# Shaping a nanobody against a DUF1828 domain protein

The starting design was a 120-residue nanobody (VHH) set against a DUF1828 domain-containing protein from Marinospirillum sp. None of these binders was made or assayed, so every structure and binding effect here is a computed prediction.

Target sequence: MNCEDAGALLNLTCKPVTDGLVFLQSPLSLAFDGSGLGAYVQELGNERYRISDNANTLFAAQTFGMASNAKRADQLQQIARSCKVELSDHGELFTVCKAEELPWFLARFMDAMTRIGQACLPRSGQAI

Starting nanobody: QVQLVETGGGLVQAGGSLRLSCAASGNLSSDATMGWFRQAPGKQRELVAAITSGGRTKYADSVKGRFTISRDNTKGSVYLQMNSLKPEDTAVYYCAANARDEYGDRTVYWGRGTQVTVSS

Co-folded model of the target and the binder:
Amino acid sequence: MNCEDAGALLNLTCKPVTDGLVFLQSPLSLAFDGSGLGAYVQELGNERYRISDNANTLFAAQTFGMASNAKRADQLQQIARSCKVELSDHGELFTVCKAEELPWFLARFMDAMTRIGQACLPRSGQAI
Amino acid sequence: QVQLVETGGGLVQAGGSLRLSCAASGNLSSDATMGWFRQAPGKQRELVAAITSGGRTKYADSVKGRFTISRDNTKGSVYLQMNSLKPEDTAVYYCAANARDEYGDRTVYWGRGTQVTVSS
Repeated sequence: MNCEDAGALLNLTCKPVTDGLVFLQSPLSLAFDGSGLGAYVQELGNERYRISDNANTLFAAQTFGMASNAKRADQLQQIARSCKVELSDHGELFTVCKAEELPWFLARFMDAMTRIGQACLPRSGQAI
Repeated sequence: QVQLVETGGGLVQAGGSLRLSCAASGNLSSDATMGWFRQAPGKQRELVAAITSGGRTKYADSVKGRFTISRDNTKGSVYLQMNSLKPEDTAVYYCAANARDEYGDRTVYWGRGTQVTVSS
């Protein structure tokens, strides 16, 4: 995938990374710490793509929130899966899709990033 | 693009000390937040310590009082002094930085990691 192809799909800001890999930045997302909301898109061949956050969501969540623990890890996995996104044990959010699914999967991927970031913040009025 | 390189890992006996260093091979923005994460086999990657450009620090509860994070803003380097090491500290340690990229947008850079092994 190159930025000419990606930019036409979703009106996202596209940054080239290397051959077959781009970073797509949402112009409408608000960052918790001034960071933008975005995802890497890697061409896999056979009209398939891998979407990834390079563990950026984990970094942000843990530098604002406290510790990761088993209960929170299960909660984060459930959020990711509800958006058809996987959370690896390395803290990477990722999913794989077909070319025709890419706009839908990108939208759900960014929703998952936002919801995971929110879930990692301390809850008001709770002991955790 | 910025690349982060960790050094200082190795094998050490329980109760010993190690000092990890992380250097950027490019220019990090002056407002970067830097930190150390670790991942033991079969476990999720977790924050160990972070330090803001202004010098504020945050530590995982499991390392408070034993580990100290520091940085050199002029070199874009971050350090982790690890004292009173325990076998539970055995992991790959990753340097990370949340900094502005060449487009002015924040992103996170990850190092490749350095192995720390604490023997009993």

Residues are numbered sequentially along each chain, without an antibody numbering scheme.

The nanobody met the target with both its framework and CDR3. Binder Phe37, Ala96, Asn98, Val108 and Trp110 surrounded Phe59, on a target helix, while binder Leu47 and Lys58 hydrogen-bonded to nearby target Gln62. Framework Gln39, Gln44 and Arg45 held the target loop carrying Asp89 and His90. In CDR3, Asp101 and Asp105 formed salt bridges with target Lys15. Each variant was built on the best design so far, called the baseline, and compared with it.

## 1. K58Q/N98L/V108I

The K58Q/N98L/V108I variant reduced predicted binding, and the starting design remained the baseline. Binder Lys58 had hydrogen-bonded to the backbone of target Gln62, binder Asn98 to target Asp33, and binder Val108 had rested against target Asn56 and Phe59. Leucine cannot make asparagine's side-chain bond, but the variant had no reliable placement, and no single swap could be blamed.

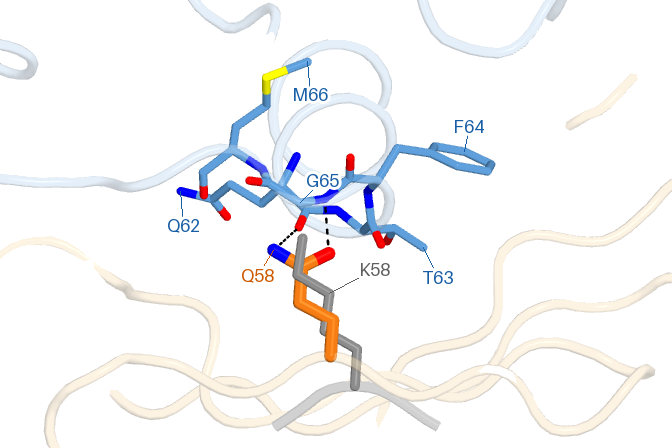
K58Q beside target Gln62, Thr63 and Gly65, with the old side chain gray, the new one orange and target residues blue. Here and below, any dashes link polar atoms that lie close in one sampled model; the description keeps to bonds found in a majority of the models.

## 2. A96Y/Y103R/R106W

With A96Y/Y103R/R106W, predicted binding was reduced and the baseline stood. In CDR3, Ala96 had touched target Phe59, Tyr103 target Lys15, and Arg106 target Gly34 and Ser35. The new complex was too uncertain to read. Crowding by the added rings, or an arginine near the target lysine, might have contributed.

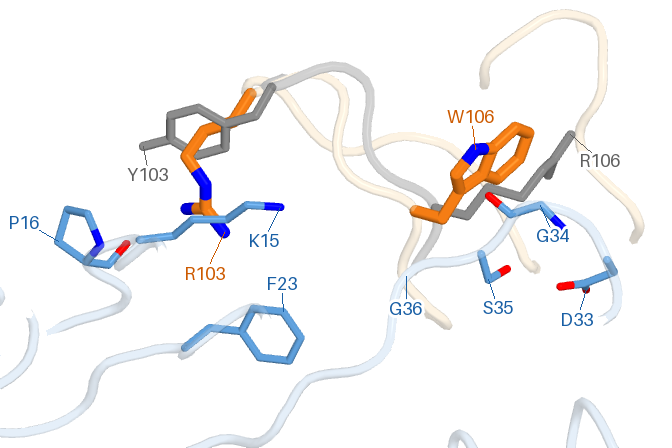
R106W and Y103R, laid onto the earlier pose, near target Lys15, Gly34 and Ser35.

## 3. N98R

N98R improved predicted binding and became the baseline. Binder Asn98 had hydrogen-bonded to target Asp33 and touched Phe59. Arginine made a salt bridge with that aspartate, hydrogen-bonded to target Ser35 and Asn56, and lay along target Phe59 and Ala60. Its long stem and charged tip plausibly suited a site where greasy and polar groups adjoin. Elsewhere, binder Ala50 gained contact with target Thr63, while binder Asp101 lost its bridge to target Lys15.

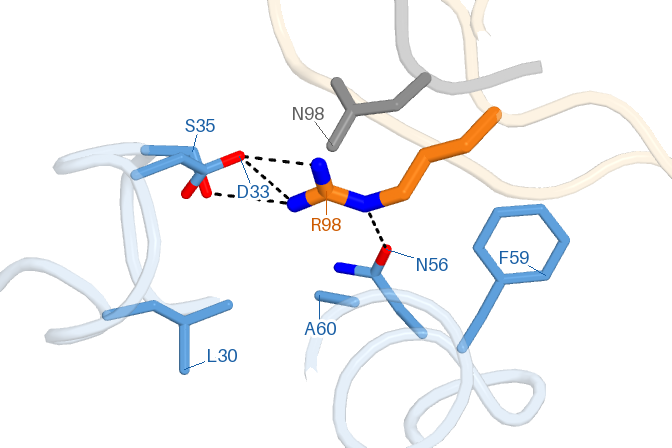
N98R among target Asp33, Ser35, Asn56, Phe59 and Ala60.

## 4. K58N/A96G/D105L

Predicted binding improved with K58N/A96G/D105L, and all three swaps were carried forward. In CDR2, Lys58 had by now been resting against target Thr63 and Gly65; the shorter asparagine hydrogen-bonded to the backbone of target Gln62. Binder Gly96 only grazed target Phe59, which the alanine had contacted.

Binder Leu105 gave up the aspartate's salt bridge to target Lys15 and hydrogen bond to target Gln25, and nestled against target Lys15, Phe23 and Tyr40. Aromatic rings and a lysine stem could well suit leucine, though the gain belonged to the set.

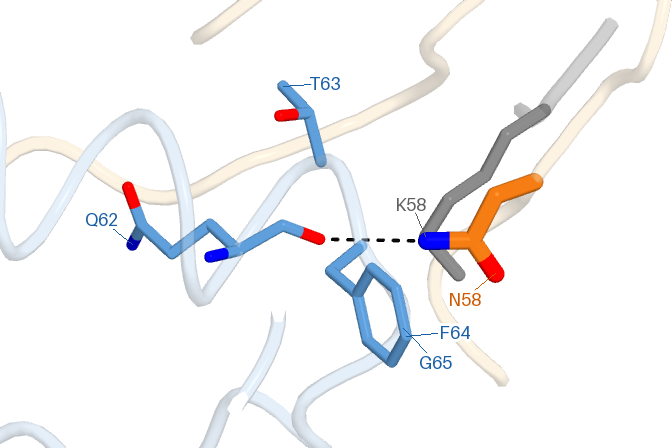
K58N near target Gln62, Thr63 and Gly65.

## 5. R98N

Reverting with R98N greatly reduced predicted binding, so arginine stayed. The binder's asparagine still hydrogen-bonded to target Asn56 and touched Phe59, but no longer engaged target Asp33, Ser35 or Ala60. Framework contacts with target Asp89 also disappeared, suggesting an effect beyond the immediate site.

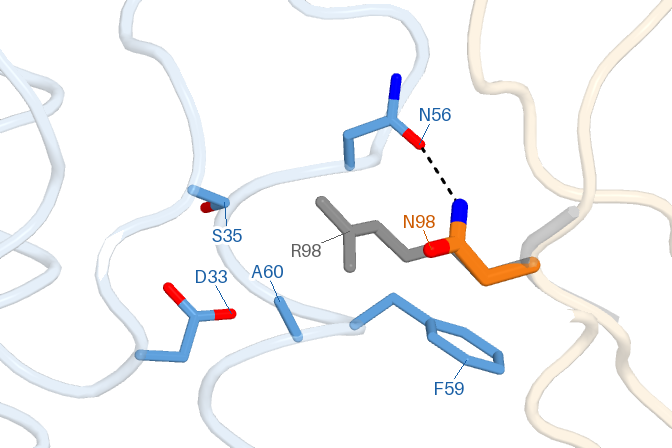
R98N with target Asp33, Ser35, Asn56, Phe59 and Ala60.

## 6. G96M

G96M caused a large reduction in predicted binding and was dropped. Binder Gly96 had made only glancing contact with target Phe59, and the methionine variant could not be placed with confidence. A light contact need not mean an empty pocket: there was probably little room for a long side chain in this arrangement.

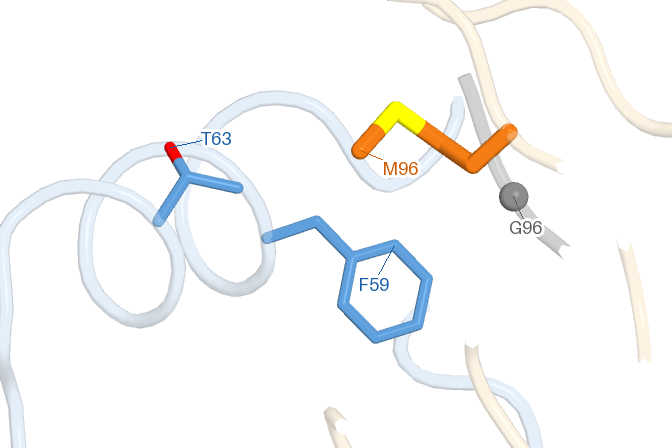
G96M near target Phe59 and Thr63.

## 7. A50E

Under A50E, predicted binding was sharply reduced, and the baseline kept its alanine. That CDR2 residue had sat against target Thr63. No dependable complex emerged with glutamate, perhaps because a longer, charged side chain was costly to bury against the helix.

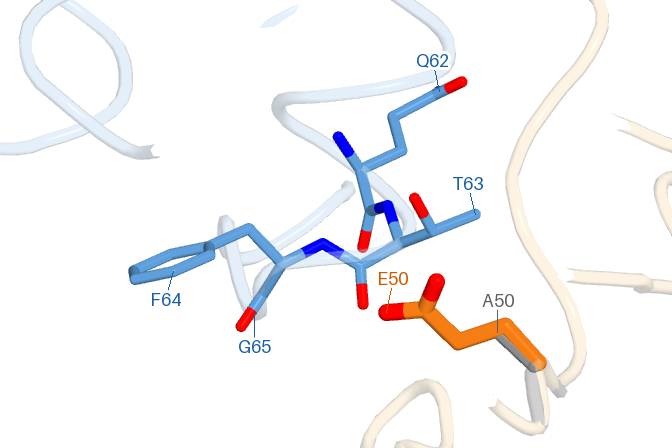
A50E, laid onto the earlier pose, beside target Gln62, Thr63 and Phe64.

## 8. R98K

The R98K swap reduced predicted binding and was not kept. Like arginine, the binder's lysine bridged to target Asp33, hydrogen-bonded to Asn56 and touched Phe59, but it missed target Ser35 and Ala60. Positive charge alone therefore seemed insufficient; arginine's broad, flat tip can engage more neighbours at once.

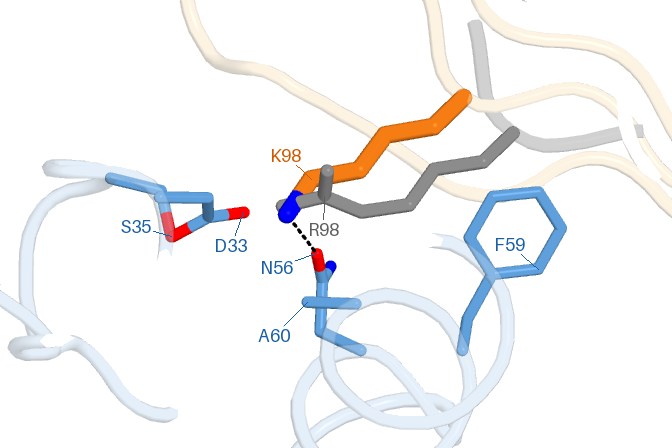
R98K among target Asp33, Ser35, Asn56, Phe59 and Ala60.

## 9. A50V/G96Y/R106S

A50V/G96Y/R106S reduced predicted binding, leaving the baseline in place. Binder Val50 kept the alanine's contact with target Thr63, and binder Tyr96 leaned on that threonine too, whereas glycine had skimmed target Phe59. Binder Ser106 retained the arginine's backbone bond to target Asn56 and added hydrogen bonds to target Ser35 and Asn56.

However, the nanobody shifted, separating its Arg98 from target Phe59 and its Leu47 from target Gln62. The bulky tyrosine may have forced the move, although it was not tried alone.

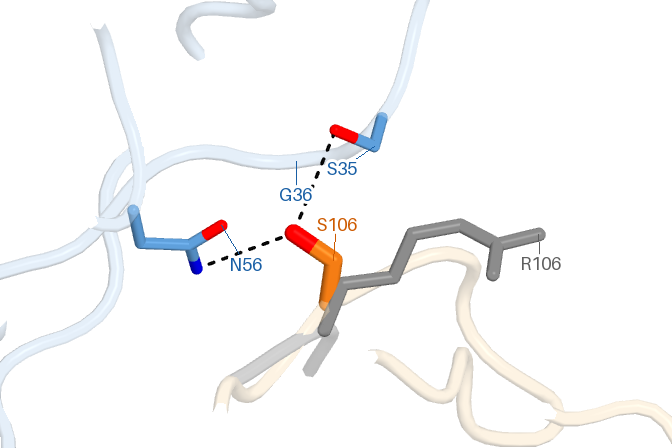
R106S near target Ser35, Gly36 and Asn56, with the old binder laid onto the new pose.

## 10. R98H

Predicted binding was greatly reduced by R98H, and arginine was retained. The binder's histidine preserved contact with target Asn56, Phe59 and Ala60 but lost the bonds to Asp33 and Ser35. Shorter and mostly neutral, it probably lacked the reach and charge that arginine combined.

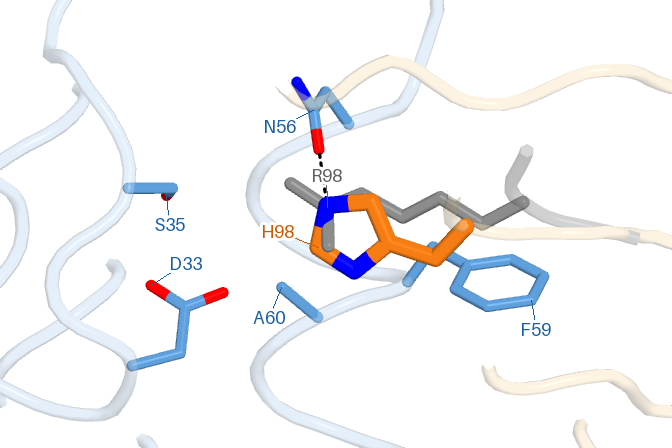
R98H with target Asp33, Ser35, Asn56, Phe59 and Ala60.

## 11. R106P/T107F

R106P/T107F improved predicted binding and became the baseline. Binder Arg106 had bonded to target Asn56 through its backbone. Proline kept that bond, added a backbone bond to target Tyr40 and fitted against target Phe23 and Asn56. Binder Thr107 had only brushed the surface, whereas phenylalanine settled against target Tyr40 and Asn54.

A stiffer loop and fuller cover of the aromatic patch were plausible reasons, though the swaps were not separated. Binder Arg98 lost its bonds to target Asp33 and Ser35, so those were apparently dispensable in this setting.

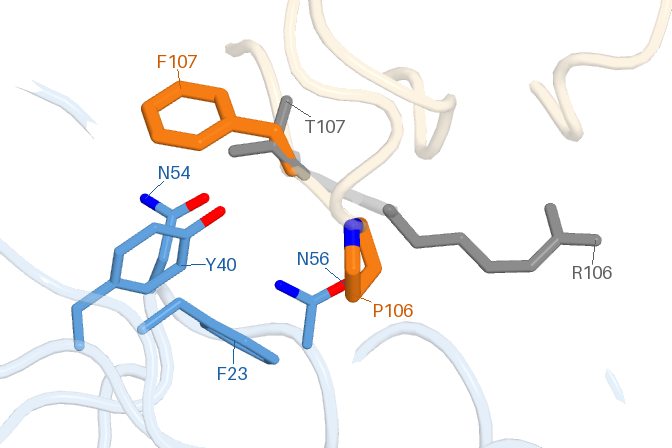
R106P and T107F beside target Phe23, Tyr40, Asn54 and Asn56.

## 12. Y103R/P106T

Y103R/P106T left predicted binding essentially unchanged and was not adopted. Binder Arg103 exchanged the tyrosine's contact with target Val17 for a hydrogen bond to the backbone of target Cys14. Binder Thr106 lost the proline's contacts with target Phe23 and Tyr40, but its backbone bonded to target Gln25 and Asn56. Binder Arg98 regained its salt bridge, while framework Gln44 lost hydrogen bonds. The gains and losses seemed to cancel.

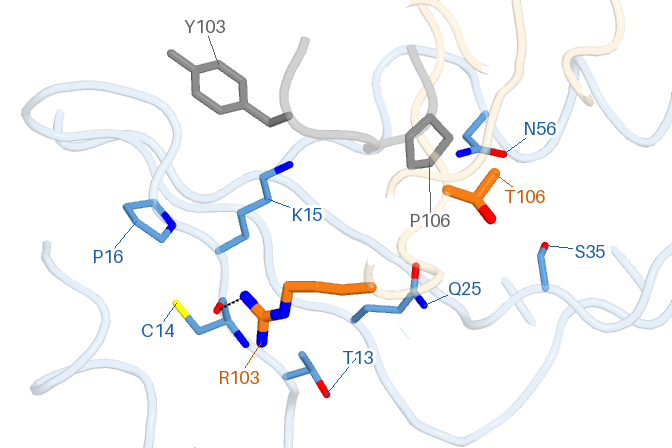
P106T and Y103R near target Cys14, Lys15, Gln25 and Asn56.

## 13. D101N

With D101N, predicted binding improved, and the swap joined the baseline. Binder Asp101, which had earlier lost its salt bridge, made only faint contact with target Tyr40. Asparagine hydrogen-bonded to that tyrosine. A neutral amide can both donate and accept hydrogen bonds, and it probably cost less to shield from water than an unpaired charge.

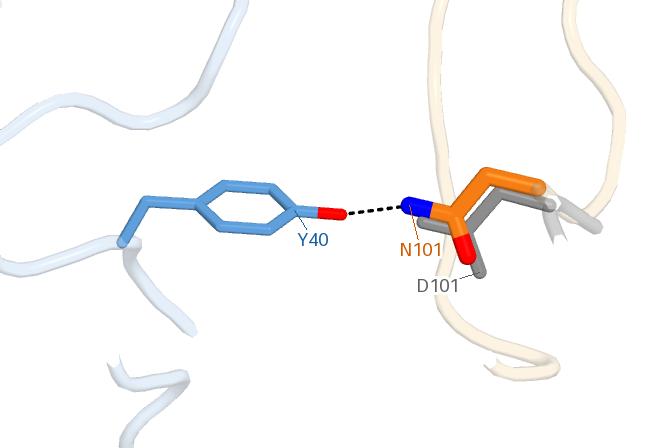
D101N beside target Tyr40.

## 14. V108A

Trimming with V108A reduced predicted binding severely, so valine stayed. Binder Val108 had pressed against target Asn56 and Phe59 while its backbone bonded to target Asn54. The alanine variant had no trustworthy placement. Since alanine offers the same backbone groups, the likelier loss was the branched side chain, which filled space and may have steadied the loop.

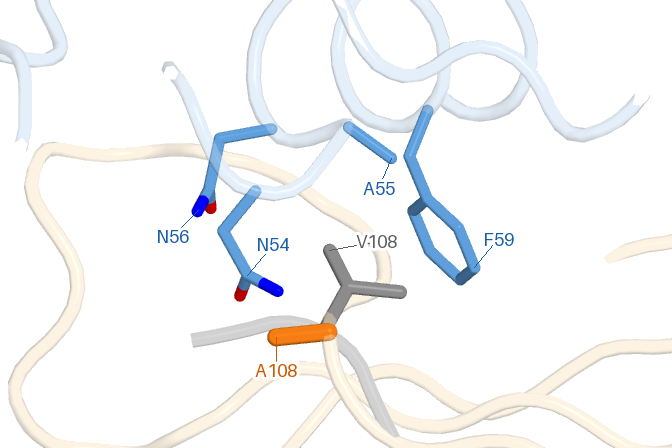
V108A, laid onto the earlier pose, near target Asn54, Asn56 and Phe59.

## 15. T33A/A97V/Y103I

Predicted binding was reduced with T33A/A97V/Y103I, and the baseline was kept. In CDR1, Ala33 touched target Thr63 as the threonine had. Binder Val97, like the alanine, hardly reached target Phe59. Binder Ile103 met target Val17 but not Thr18, both of which the tyrosine had covered. Binder Leu47 also lost target Thr63, and binder Leu105 lost target Lys15. This thinner contact may have explained the decline, without singling out one swap.

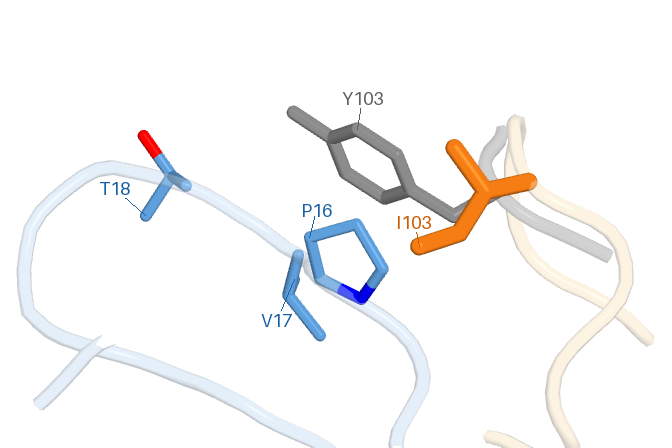
Y103I beside target Pro16, Val17 and Thr18.

## 16. A97S

After A97S, predicted binding was about the same, and the baseline retained alanine. Both binder residues sat at the fringe of target Phe59, and the added hydroxyl found no partner on the target. This position appeared to contribute little directly.

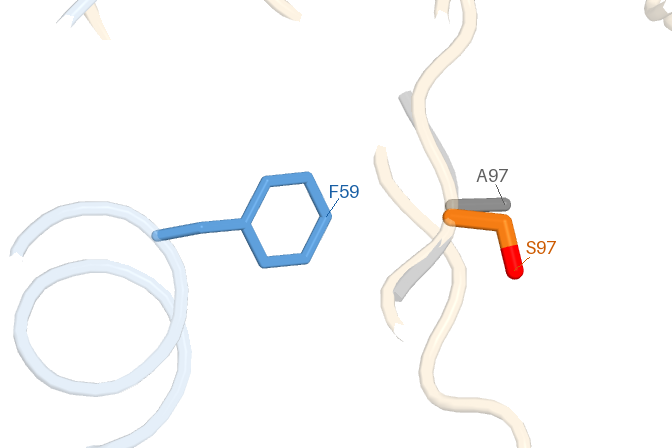
A97S near target Phe59.

## 17. T33K/A97Q/P106Y

T33K/A97Q/P106Y brought a large reduction in predicted binding and was discarded. Binder Thr33 had contacted target Thr63, binder Ala97 had grazed target Phe59, and binder Pro106 had lain against target Phe23 with backbone bonds to Tyr40 and Asn56. All the replacements were larger, so crowding was possible, but the complex was too uncertain to reveal a cause.

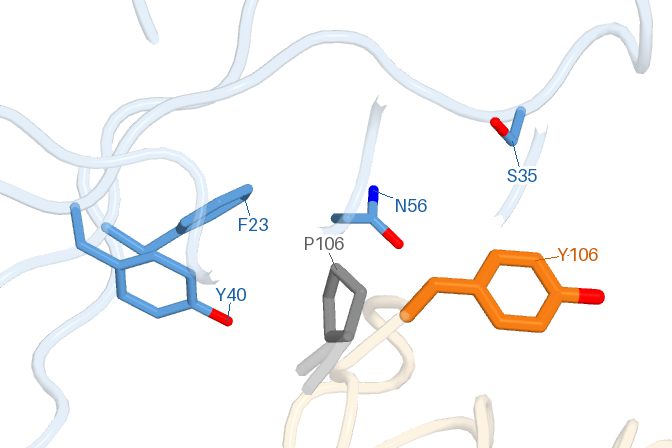
P106Y near target Phe23, Ser35, Tyr40 and Asn56.

## What this target wants

The best design was variant 13, carrying K58N/A96G/N98R/D101N/D105L/R106P/T107F. Its predicted binding was greatly improved over the start, and its interface was modelled with confidence.

Final nanobody: QVQLVETGGGLVQAGGSLRLSCAASGNLSSDATMGWFRQAPGKQRELVAAITSGGRTNYADSVKGRFTISRDNTKGSVYLQMNSLKPEDTAVYYCGARARNEYGLPFVYWGRGTQVTVSS

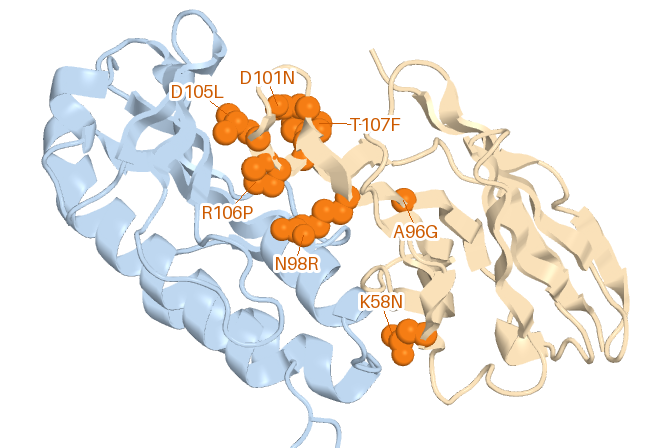
The final complex, with the target pale blue, the binder pale orange and side chains that differ from the start as orange spheres.

The predictions favored a close fit around target Phe59, supplied by binder Phe37, Arg98, Val108 and Trp110. Arginine at 98 outperformed asparagine, lysine and histidine, although in the final model it bonded to target Asn56 and lay over Phe59 and Ala60 without a salt bridge. Position 108 needed more than alanine.

Around target Phe23 and Tyr40, the favored binder offered nonpolar Leu105, Pro106 and Phe107, which arrived in combined swaps, and a neutral amide at 101. Binder Tyr103 covered target Val17 and Thr18, though arginine there was tolerated together with Thr106. At the edges, binder Asn58 bonded to the backbone of target Gln62, and the unswapped framework residues Gln39, Gln44 and Arg45 held the target's Asp89 loop.

Facing the target helix, the predictions favored keeping binder positions 50 and 96 small and uncharged. The changes to avoid were glutamate at 50, bulk at 96, trimming Val108 and replacing Arg98.